Shaping a nanobody against bacterial translational initiation factor 1

The site on bacterial translational initiation factor 1 posed a mixed chemical problem. Its strands and loops set polar side chains and exposed backbone beside greasy isoleucines. Covering hydrocarbon is generally favorable, but covering a polar group strips it of water, a cost usually repaid only by a well-placed hydrogen bond. All structures and outcomes described here were computed, and none was measured in an experiment.

The target sequence was: MEIFGGIVERGEVSQVHQDGYIISSLDRNGIITRPIKPVGTESYKAGDRVYYFIFNDGTGRIICGM

The starting binder, a nanobody of 125 residues, was: EVQLLESGGGLVQPGGSLRLSCAASGRISSRPPYGWFRQAPGKGREFVATIVGELNKTYYGDSVKGRFTISRDNSKNTAYLQMNSLRAEDTAVYYCAAVDYGFFSVGDENNYEYWGQGTQVTVSS

Computed backbone of the complex, before any changes:
């Protein structure tokens, strides 16, 4: 796992995408991610809550389910 | 390439209602975020509402919360803005916006990729 110095946030899976998962932040109202992938092998569906991080350049990963 | 066409604007009395439509065409993801922004004369563009994701999560600007409702019909690739309890300060050109994907803040107009030409809403007693 490679960590890029972002702050871990709580999020909700907004949409399952072919390139990963689009996450709506639960900690910063109105922040929506690009598709990001889990660090592990778990699958998610819309509505699942997760811990994730995102850097300023839009890169990031889902860490795990909440 | 995505194209957005707003409709439904017009003249309405204070307290009245109006429904705006935003028809999307072109290469569209199945559930893109849709947003509405508005611009009154002499002012900057103001965030109104956005709808996001498979569960239709909605976000509203503080000035319209409780009075406006954003929705969409994915079978028609169309977003709607139901505007109730209209006031004179709601007078503006209303713009539909969309983004195919990417990191964004719903209230930041610079994060949206596609824009309509706008539809005028005038609330006059």
């Amino acid at each position: 796992m490679e960590i890029f110095g972002g702050i871990v946030e709580r999020g909700e899976v907004s949409q399952v995408h072919q390139d990963g998962y689009i996450i709506s932040s639960l900690d910063r109202n109105g922040i929506i991610t690009r598709p990001i992938k889990p660090v592990g092998t778990e699958s998610y569906k819309a509505g699942d809550r997760v811990y994730y991080f995102i850097f300023n350049d839009g890169t990031g990963r889902i860490i795990c389910g909440m | 390439e995505v194209q957005l066409l707003e409709s439904g604007g017009g003249l309405v009395q204070p307290g009245g209602s109006l429904r705006l439509s935003c028809a999307a065409s072109g290469r569209i993801s199945s559930r893109p975020p849709y947003g509405w922004f508005r611009q009154a004369p002499g002012k900057g563009r103001e965030f109104v509402a956005t709808i996001v994701g498979e569960l239709n999560k909605t976000y509203y600007g503080d000035s319209v919360k409780g009075r406006f409702t954003i929705s969409r019909d994915n079978s028609k690739n169309t977003a709607y803005l139901q505007m109730n309890s209209l006031r004179a300060e709601d007078t503006a050109v209303y713009y539909c916006a969309a983004v195919d994907y990417g990191f964004f803040s719903v209230g930041d107009e610079n994060n949206y990729e596609y824009w309509g030409q706008g539809t005028q809403v005038t609330v006059s007693s």

Residues are numbered sequentially along each chain, not by an antibody scheme. In the starting model, the binder's CDR2 loop paired its backbone with target S14 through E54, while its L55 lay against target A46, its V52 against target I32, and its Y59 across target N29, G30 and I32. In the binder's CDR3, F104 and V106 made backbone hydrogen bonds with target I32 and G30, respectively, and F103 rested on target I31 and I54. Every replacement was made in the binder, on the best design so far.

The first candidate carried V52T in CDR2 and ranked lower than the start. Valine had packed against target I32, whereas threonine only grazed I32 and S14. The two side chains have nearly the same shape, so the likely cost was putting a hydroxyl where a methyl had met hydrocarbon. New packing between binder Y101 and target H17 did not make up for it.

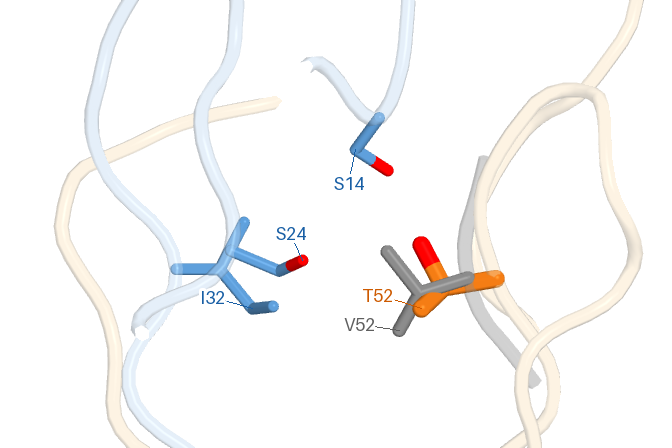
V52T is shown near target S14, S24 and I32, with the old side chain in gray, the new one in orange and target residues in blue. Dashes in these pictures mark polar contacts in a single prediction; the discussion ignores those that don't recur across predictions.

G102L and F104L, both in CDR3, together scored below the start. Leucine at 102 made little more use of the target than glycine had, only brushing I32 and T33. Leucine at 104 kept the backbone hydrogen bond with target I32 but no longer packed on it, and binder F103 lost target I31. The loop seemed less well seated, though either replacement could have been responsible.

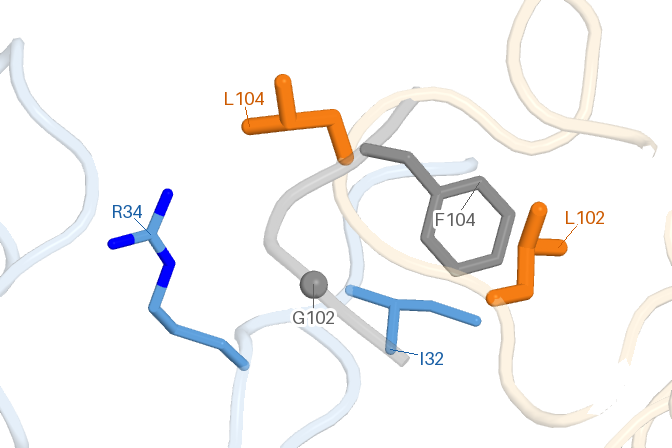
F104L and G102L are shown with target I32 and R34.

Combining R31Q in CDR1 with G53D in CDR2 gave a candidate that ranked far lower. The old residues had only skimmed the target around Q15, yet the model could no longer place the binder reliably. Glycine allows tight spaces and backbone angles that aspartate may not, which was one possible explanation, but the two effects were not separated.

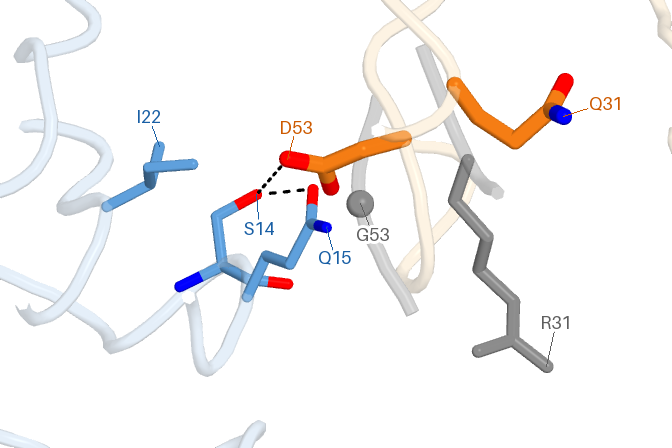
G53D and R31Q are shown with target S14, Q15 and I22.

The pairing of Y59H in CDR2 and G102E in CDR3 scored far below the start. No dependable binding arrangement emerged. The candidate had both exchanged the tyrosine covering target N29, G30 and I32 for a smaller ring and added a charge near target I32, T33 and R34, so it could not show which mattered.

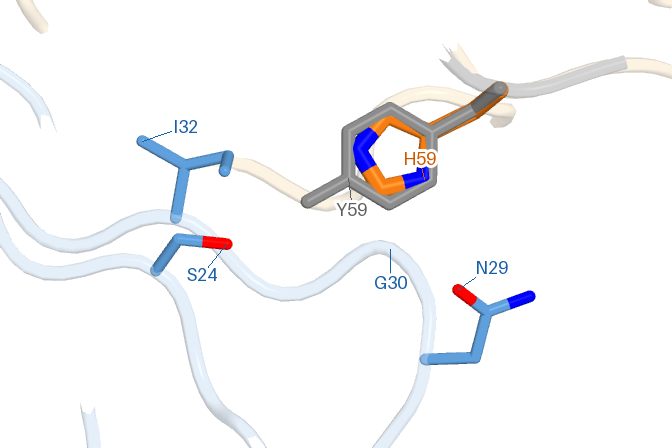
Y59H is shown with target S24, N29, G30 and I32.

Y59I, made alone, also ranked far lower. With the tyrosine gone, the binder's position became uncertain. Isoleucine is hydrophobic but short and branched, and presumably could not reproduce a broad, flat ring lying across the target's loop at N29 and G30.

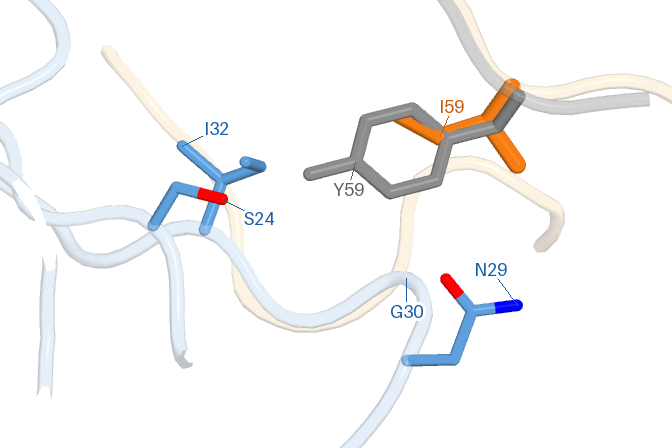
Y59I is shown with target S24, N29, G30 and I32.

A candidate with L55I in CDR2 and G102A in CDR3 scored above the start and became the best design so far. Where leucine had packed only on target A46, isoleucine also reached E12 and S14 and made a backbone hydrogen bond with S14. Binder E54 gained a backbone hydrogen bond to target Q15, and binder K57 settled against target S24. Alanine at 102 touched the target as lightly as glycine had, although it may have stiffened the loop. The visible changes lay in CDR2, but the credit belonged to the pair.

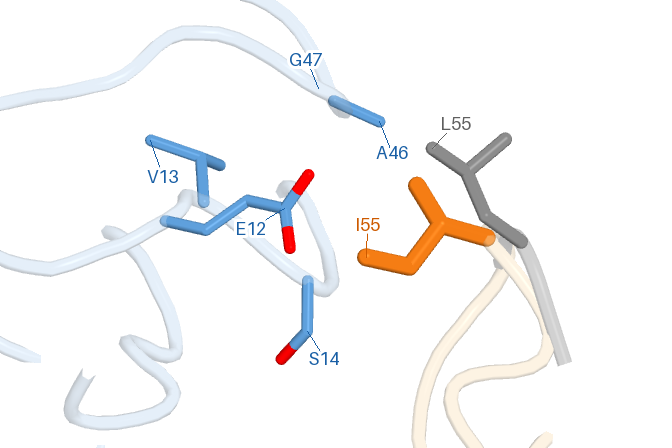
L55I is shown with target E12, V13, S14, A46 and G47.

Adding a hydroxyl through F104Y produced a candidate that ranked far lower than the best design so far. Tyrosine kept both the backbone hydrogen bond and the packing with target I32, so the local contacts did not explain the drop. Farther away, binder E54 and Y101 lost hydrogen bonds to target Q15, and Y101 moved onto target H17 and P35. The extra hydroxyl may have disturbed the way the loops sat together.

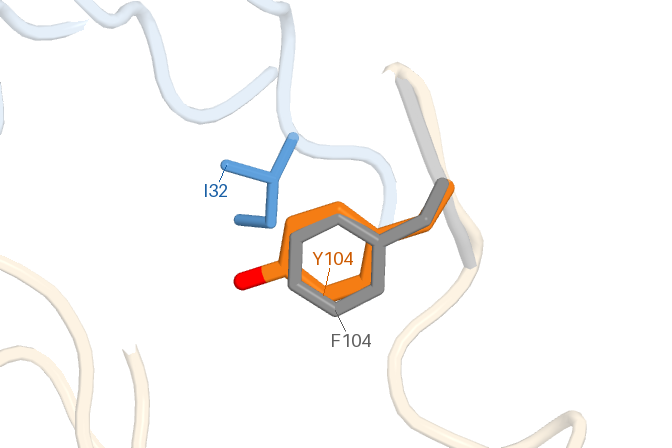
F104Y is shown with target I32.

The same chemical change one position earlier, F103Y, scored about level with the best design so far and was not kept. The ring still lay on target I31, I54 and G58, and it added packing on N56 and a hydrogen bond to R28. Binder Y101 meanwhile lost its hydrogen bond to target Q15. A longer list of contacts at one residue did not mean a better design.

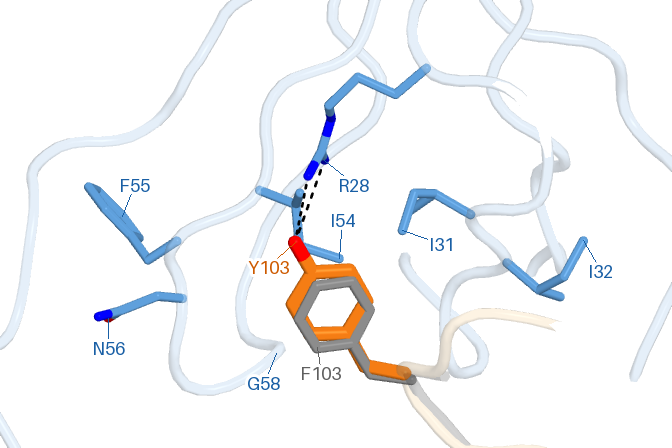
F103Y is shown with target R28, I31, I32, I54, F55, N56 and G58.

F104L returned alongside S105N in CDR3, and this candidate ranked higher, so both replacements were carried forward. This time leucine kept its packing on target I32 as well as the backbone hydrogen bond. Asparagine packed on target I31, which serine had scarcely reached. Binder E54 gained a hydrogen bond to target Q15 and binder Y101 packed on target H17, while binder V106 let go of target I32. Having appeared in both a losing and a winning pair, F104L could not be judged apart from its neighbors.

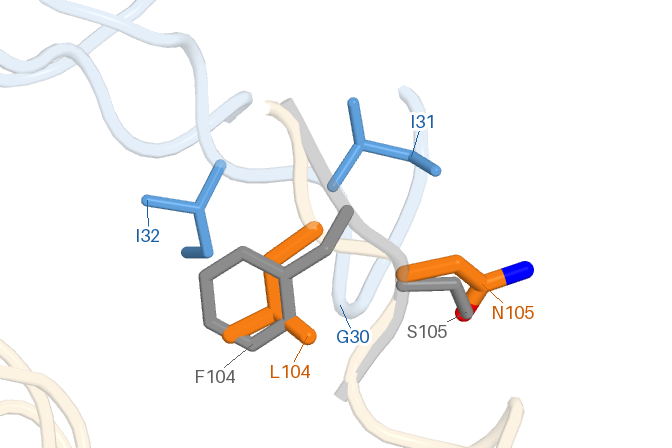
F104L and S105N are shown with target G30, I31 and I32.

F103D left the ranking essentially unchanged and was not adopted. Aspartate gave up the ring's packing on target I31 and I54 and turned to target R34, forming a salt bridge and a hydrogen bond to its backbone. The ionic interaction may have roughly offset the lost hydrophobic one, or this position may simply have contributed little.

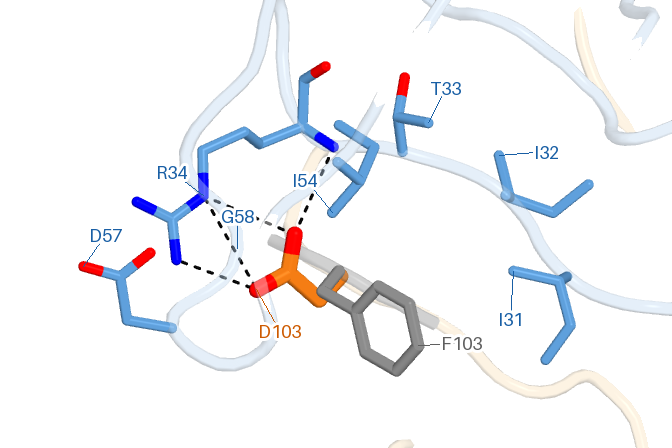
F103D is shown with target I31, I32, T33, R34, I54, D57 and G58.

Y59H, now on its own, scored far below the best design so far. Losing the tyrosine over target N29, G30 and I32 was enough to leave the complex without a trustworthy arrangement, with no help from G102E. Histidine is aromatic but smaller and more polar, so a ring as such appeared insufficient.

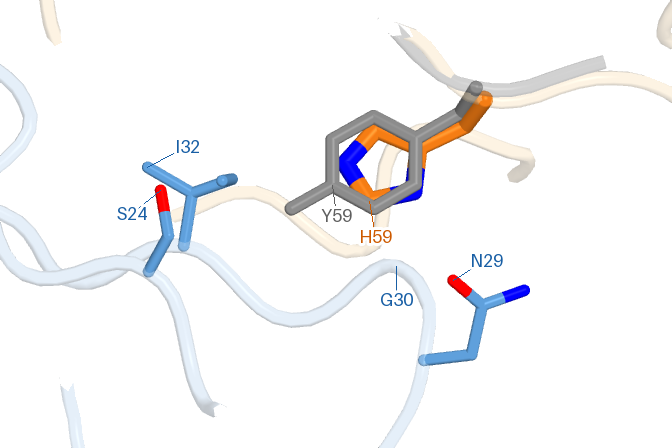
Y59H is shown with target S24, N29, G30 and I32.

Next came Y59A with F103G, which ranked far lower. This candidate removed the rings covering target N29, G30 and I32 on one side and target I31 and I54 on the other, and the model found no convincing placement. Given the earlier results, position 59 was the likelier cause, although glycine could also have loosened CDR3.

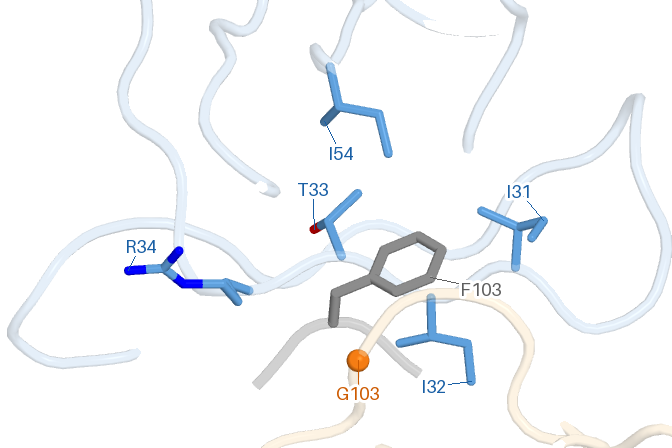
F103G is shown with target I31, I32, T33, R34 and I54.

R31Y in CDR1 together with I55G in CDR2 scored below the best design so far. Tyrosine packed on target Q15 where arginine had hardly touched it, and binder S30 gained a backbone hydrogen bond to the same residue. Glycine, however, abandoned the packing on target E12, S14 and A46. Binder E54 lost its hydrogen bonds to target Q15, and binder K57 its salt bridge with target E12. The losses in CDR2 plausibly outweighed the gains in CDR1.

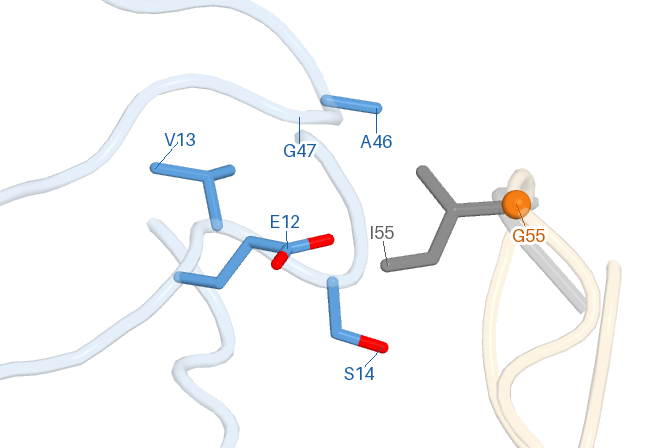
I55G is shown with target E12, V13, S14, A46 and G47.

With S30H in CDR1 and E54W in CDR2, the candidate ranked far lower. Serine had been only lightly in touch with target Q15, but glutamate had been hydrogen bonded to target S14, Q15 and the backbone of V16. The new complex could not be modelled with confidence. A bulky indole cannot accept hydrogen bonds as a carboxylate does, making E54W the natural suspect, though it was not tested alone.

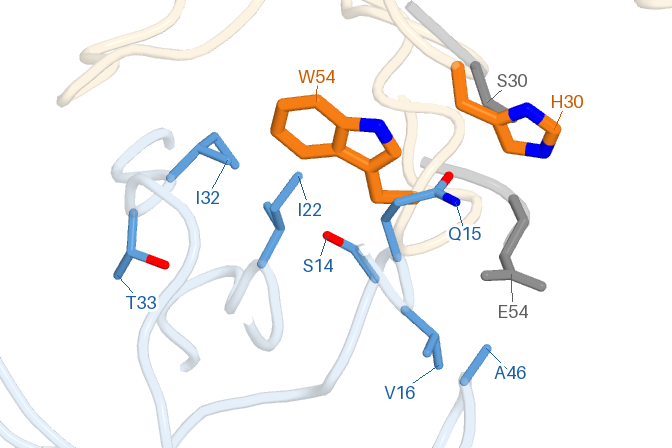
E54W and S30H are laid onto the earlier design's pose, with target S14, Q15, V16, I22, I32, T33 and A46.

G53P in CDR2 and Y101G in CDR3 jointly scored far below the best design so far. Glycine 53 had grazed target S14 and Q15, and tyrosine 101 had packed on target H17; neither new residue held a consistent contact. The binder shifted, its E54 leaving target S14 and Q15 for I22 and its I55 landing on target I32. Proline may have distorted the backbone beside E54, while the missing tyrosine may have removed a support.

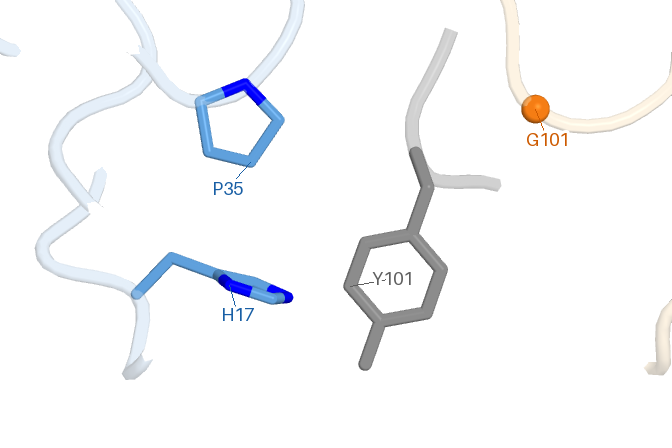
Y101G is shown with target H17 and P35.

The reversal I55L ranked about the same, so isoleucine stayed. Leucine again packed only on target A46, and binder E54's hydrogen bonds to target Q15 and binder K57's salt bridge with target E12 disappeared. Those contacts were apparently dispensable here. This cautioned against attributing the earlier gain to L55I alone, or blaming the I55G candidate's decline on those same lost bonds.

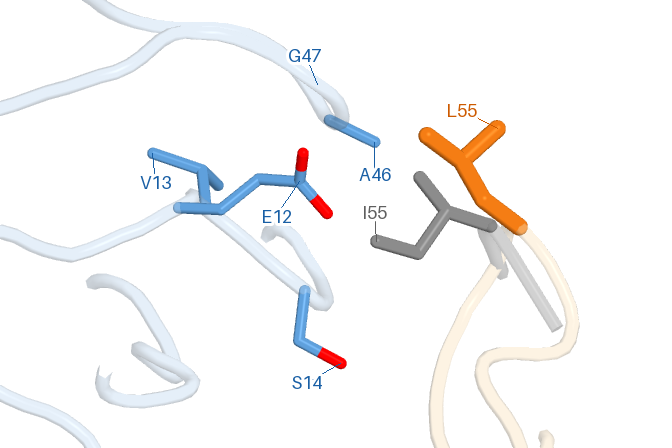
I55L is shown with target E12, V13, S14, A46 and G47.

A candidate joining E54L in CDR2 to A102W in CDR3 ranked far lower. Once more the binder had no reliable placement. Leucine offered no polar side chain to the target strand from S14 to V16, and tryptophan put great bulk where alanine had just brushed target I32, T33 and R34. Either could have sufficed.

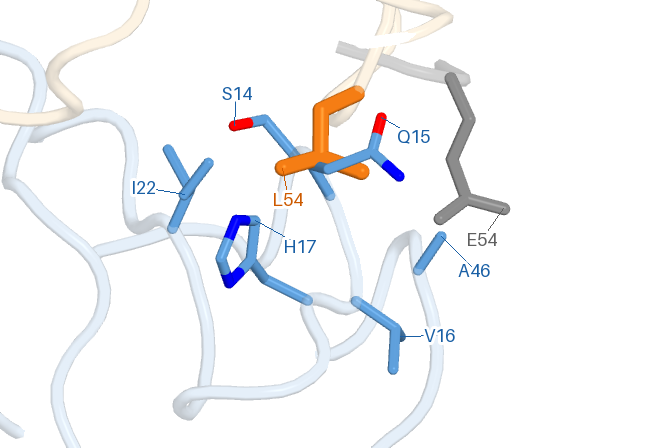
E54L is laid onto the earlier design's pose, with target S14, Q15, V16, H17, I22 and A46.

The single CDR1 replacement R31N scored above the best design so far and was kept. Arginine had made only glancing contact with target Q15, whereas asparagine formed a hydrogen bond to it, and binder S29 gained a hydrogen bond to target H17. A short amide probably suited the distance better than a long, flexible, charged side chain. The related glutamine had been tried only with G53D, which obscured its own effect.

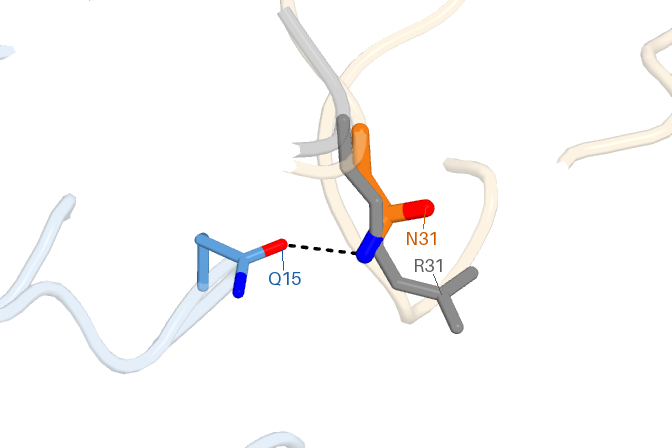
R31N is shown with target Q15.

Y101F with F103S, both in CDR3, scored on a par with the best design so far and was not retained. Phenylalanine preserved the packing on target Q15, H17 and I22, suggesting that the tyrosine hydroxyl was unnecessary. Serine relinquished target I31 and I54 for faint contacts nearby, and binder K57 came off target S24. Position 103 again appeared forgiving.

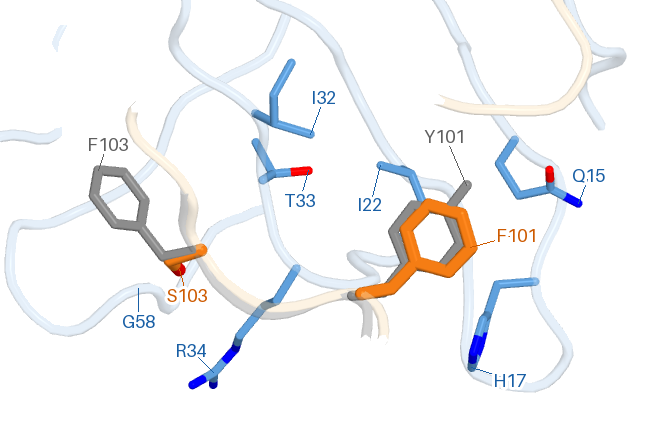
Y101F and F103S are shown with target Q15, H17, I22, I32, T33, R34 and G58.

The best design overall was therefore the R31N candidate, which also carried L55I, G102A, F104L and S105N. It ranked far higher than the start, and its interface was predicted with confidence.

Its sequence was: EVQLLESGGGLVQPGGSLRLSCAASGRISSNPPYGWFRQAPGKGREFVATIVGEINKTYYGDSVKGRFTISRDNSKNTAYLQMNSLRAEDTAVYYCAAVDYAFLNVGDENNYEYWGQGTQVTVSS

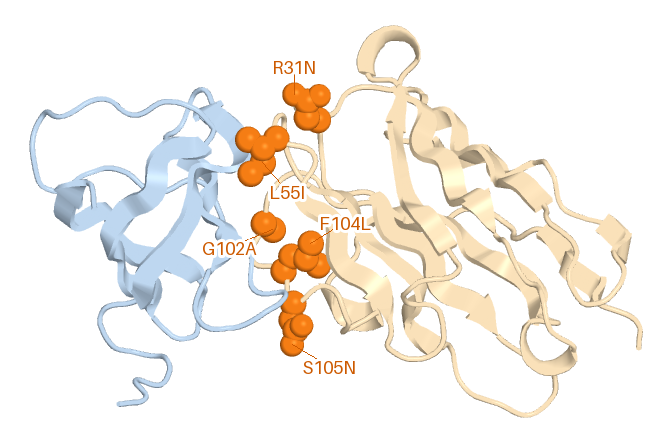
The whole final complex is shown with the target in pale blue, the binder in pale orange and the side chains that differ from the start as orange spheres.

Taken together, the predictions favored a binder that paired its backbone with the target at S14, G30 and I32 and surrounded target I32 with nonpolar surface. On the binder, that meant tyrosine at 59, valine at 52, and leucine or phenylalanine at 104, with leucine succeeding in the company of asparagine at 105. Along the target strand from S14 to H17, they favored a short amide at binder position 31 and, on the evidence of paired replacements only, glutamate at 54, glycine at 53 and an aromatic ring at 101. Isoleucine or leucine served at 55, the leading designs had a small residue at 102, and position 103 accepted aromatic, acidic and small polar side chains.

The predictions disfavored every tested replacement of binder Y59, as well as adding a hydroxyl at 52 or 104. Candidates that altered binder G53 or E54, emptied position 55 or 101, or put a large residue at 102 also ranked lower, though always with a second change present. What the models favored most consistently was hydrocarbon against the target's I32, a tyrosine across its neighboring loop, and well-matched polar partners along its exposed strand.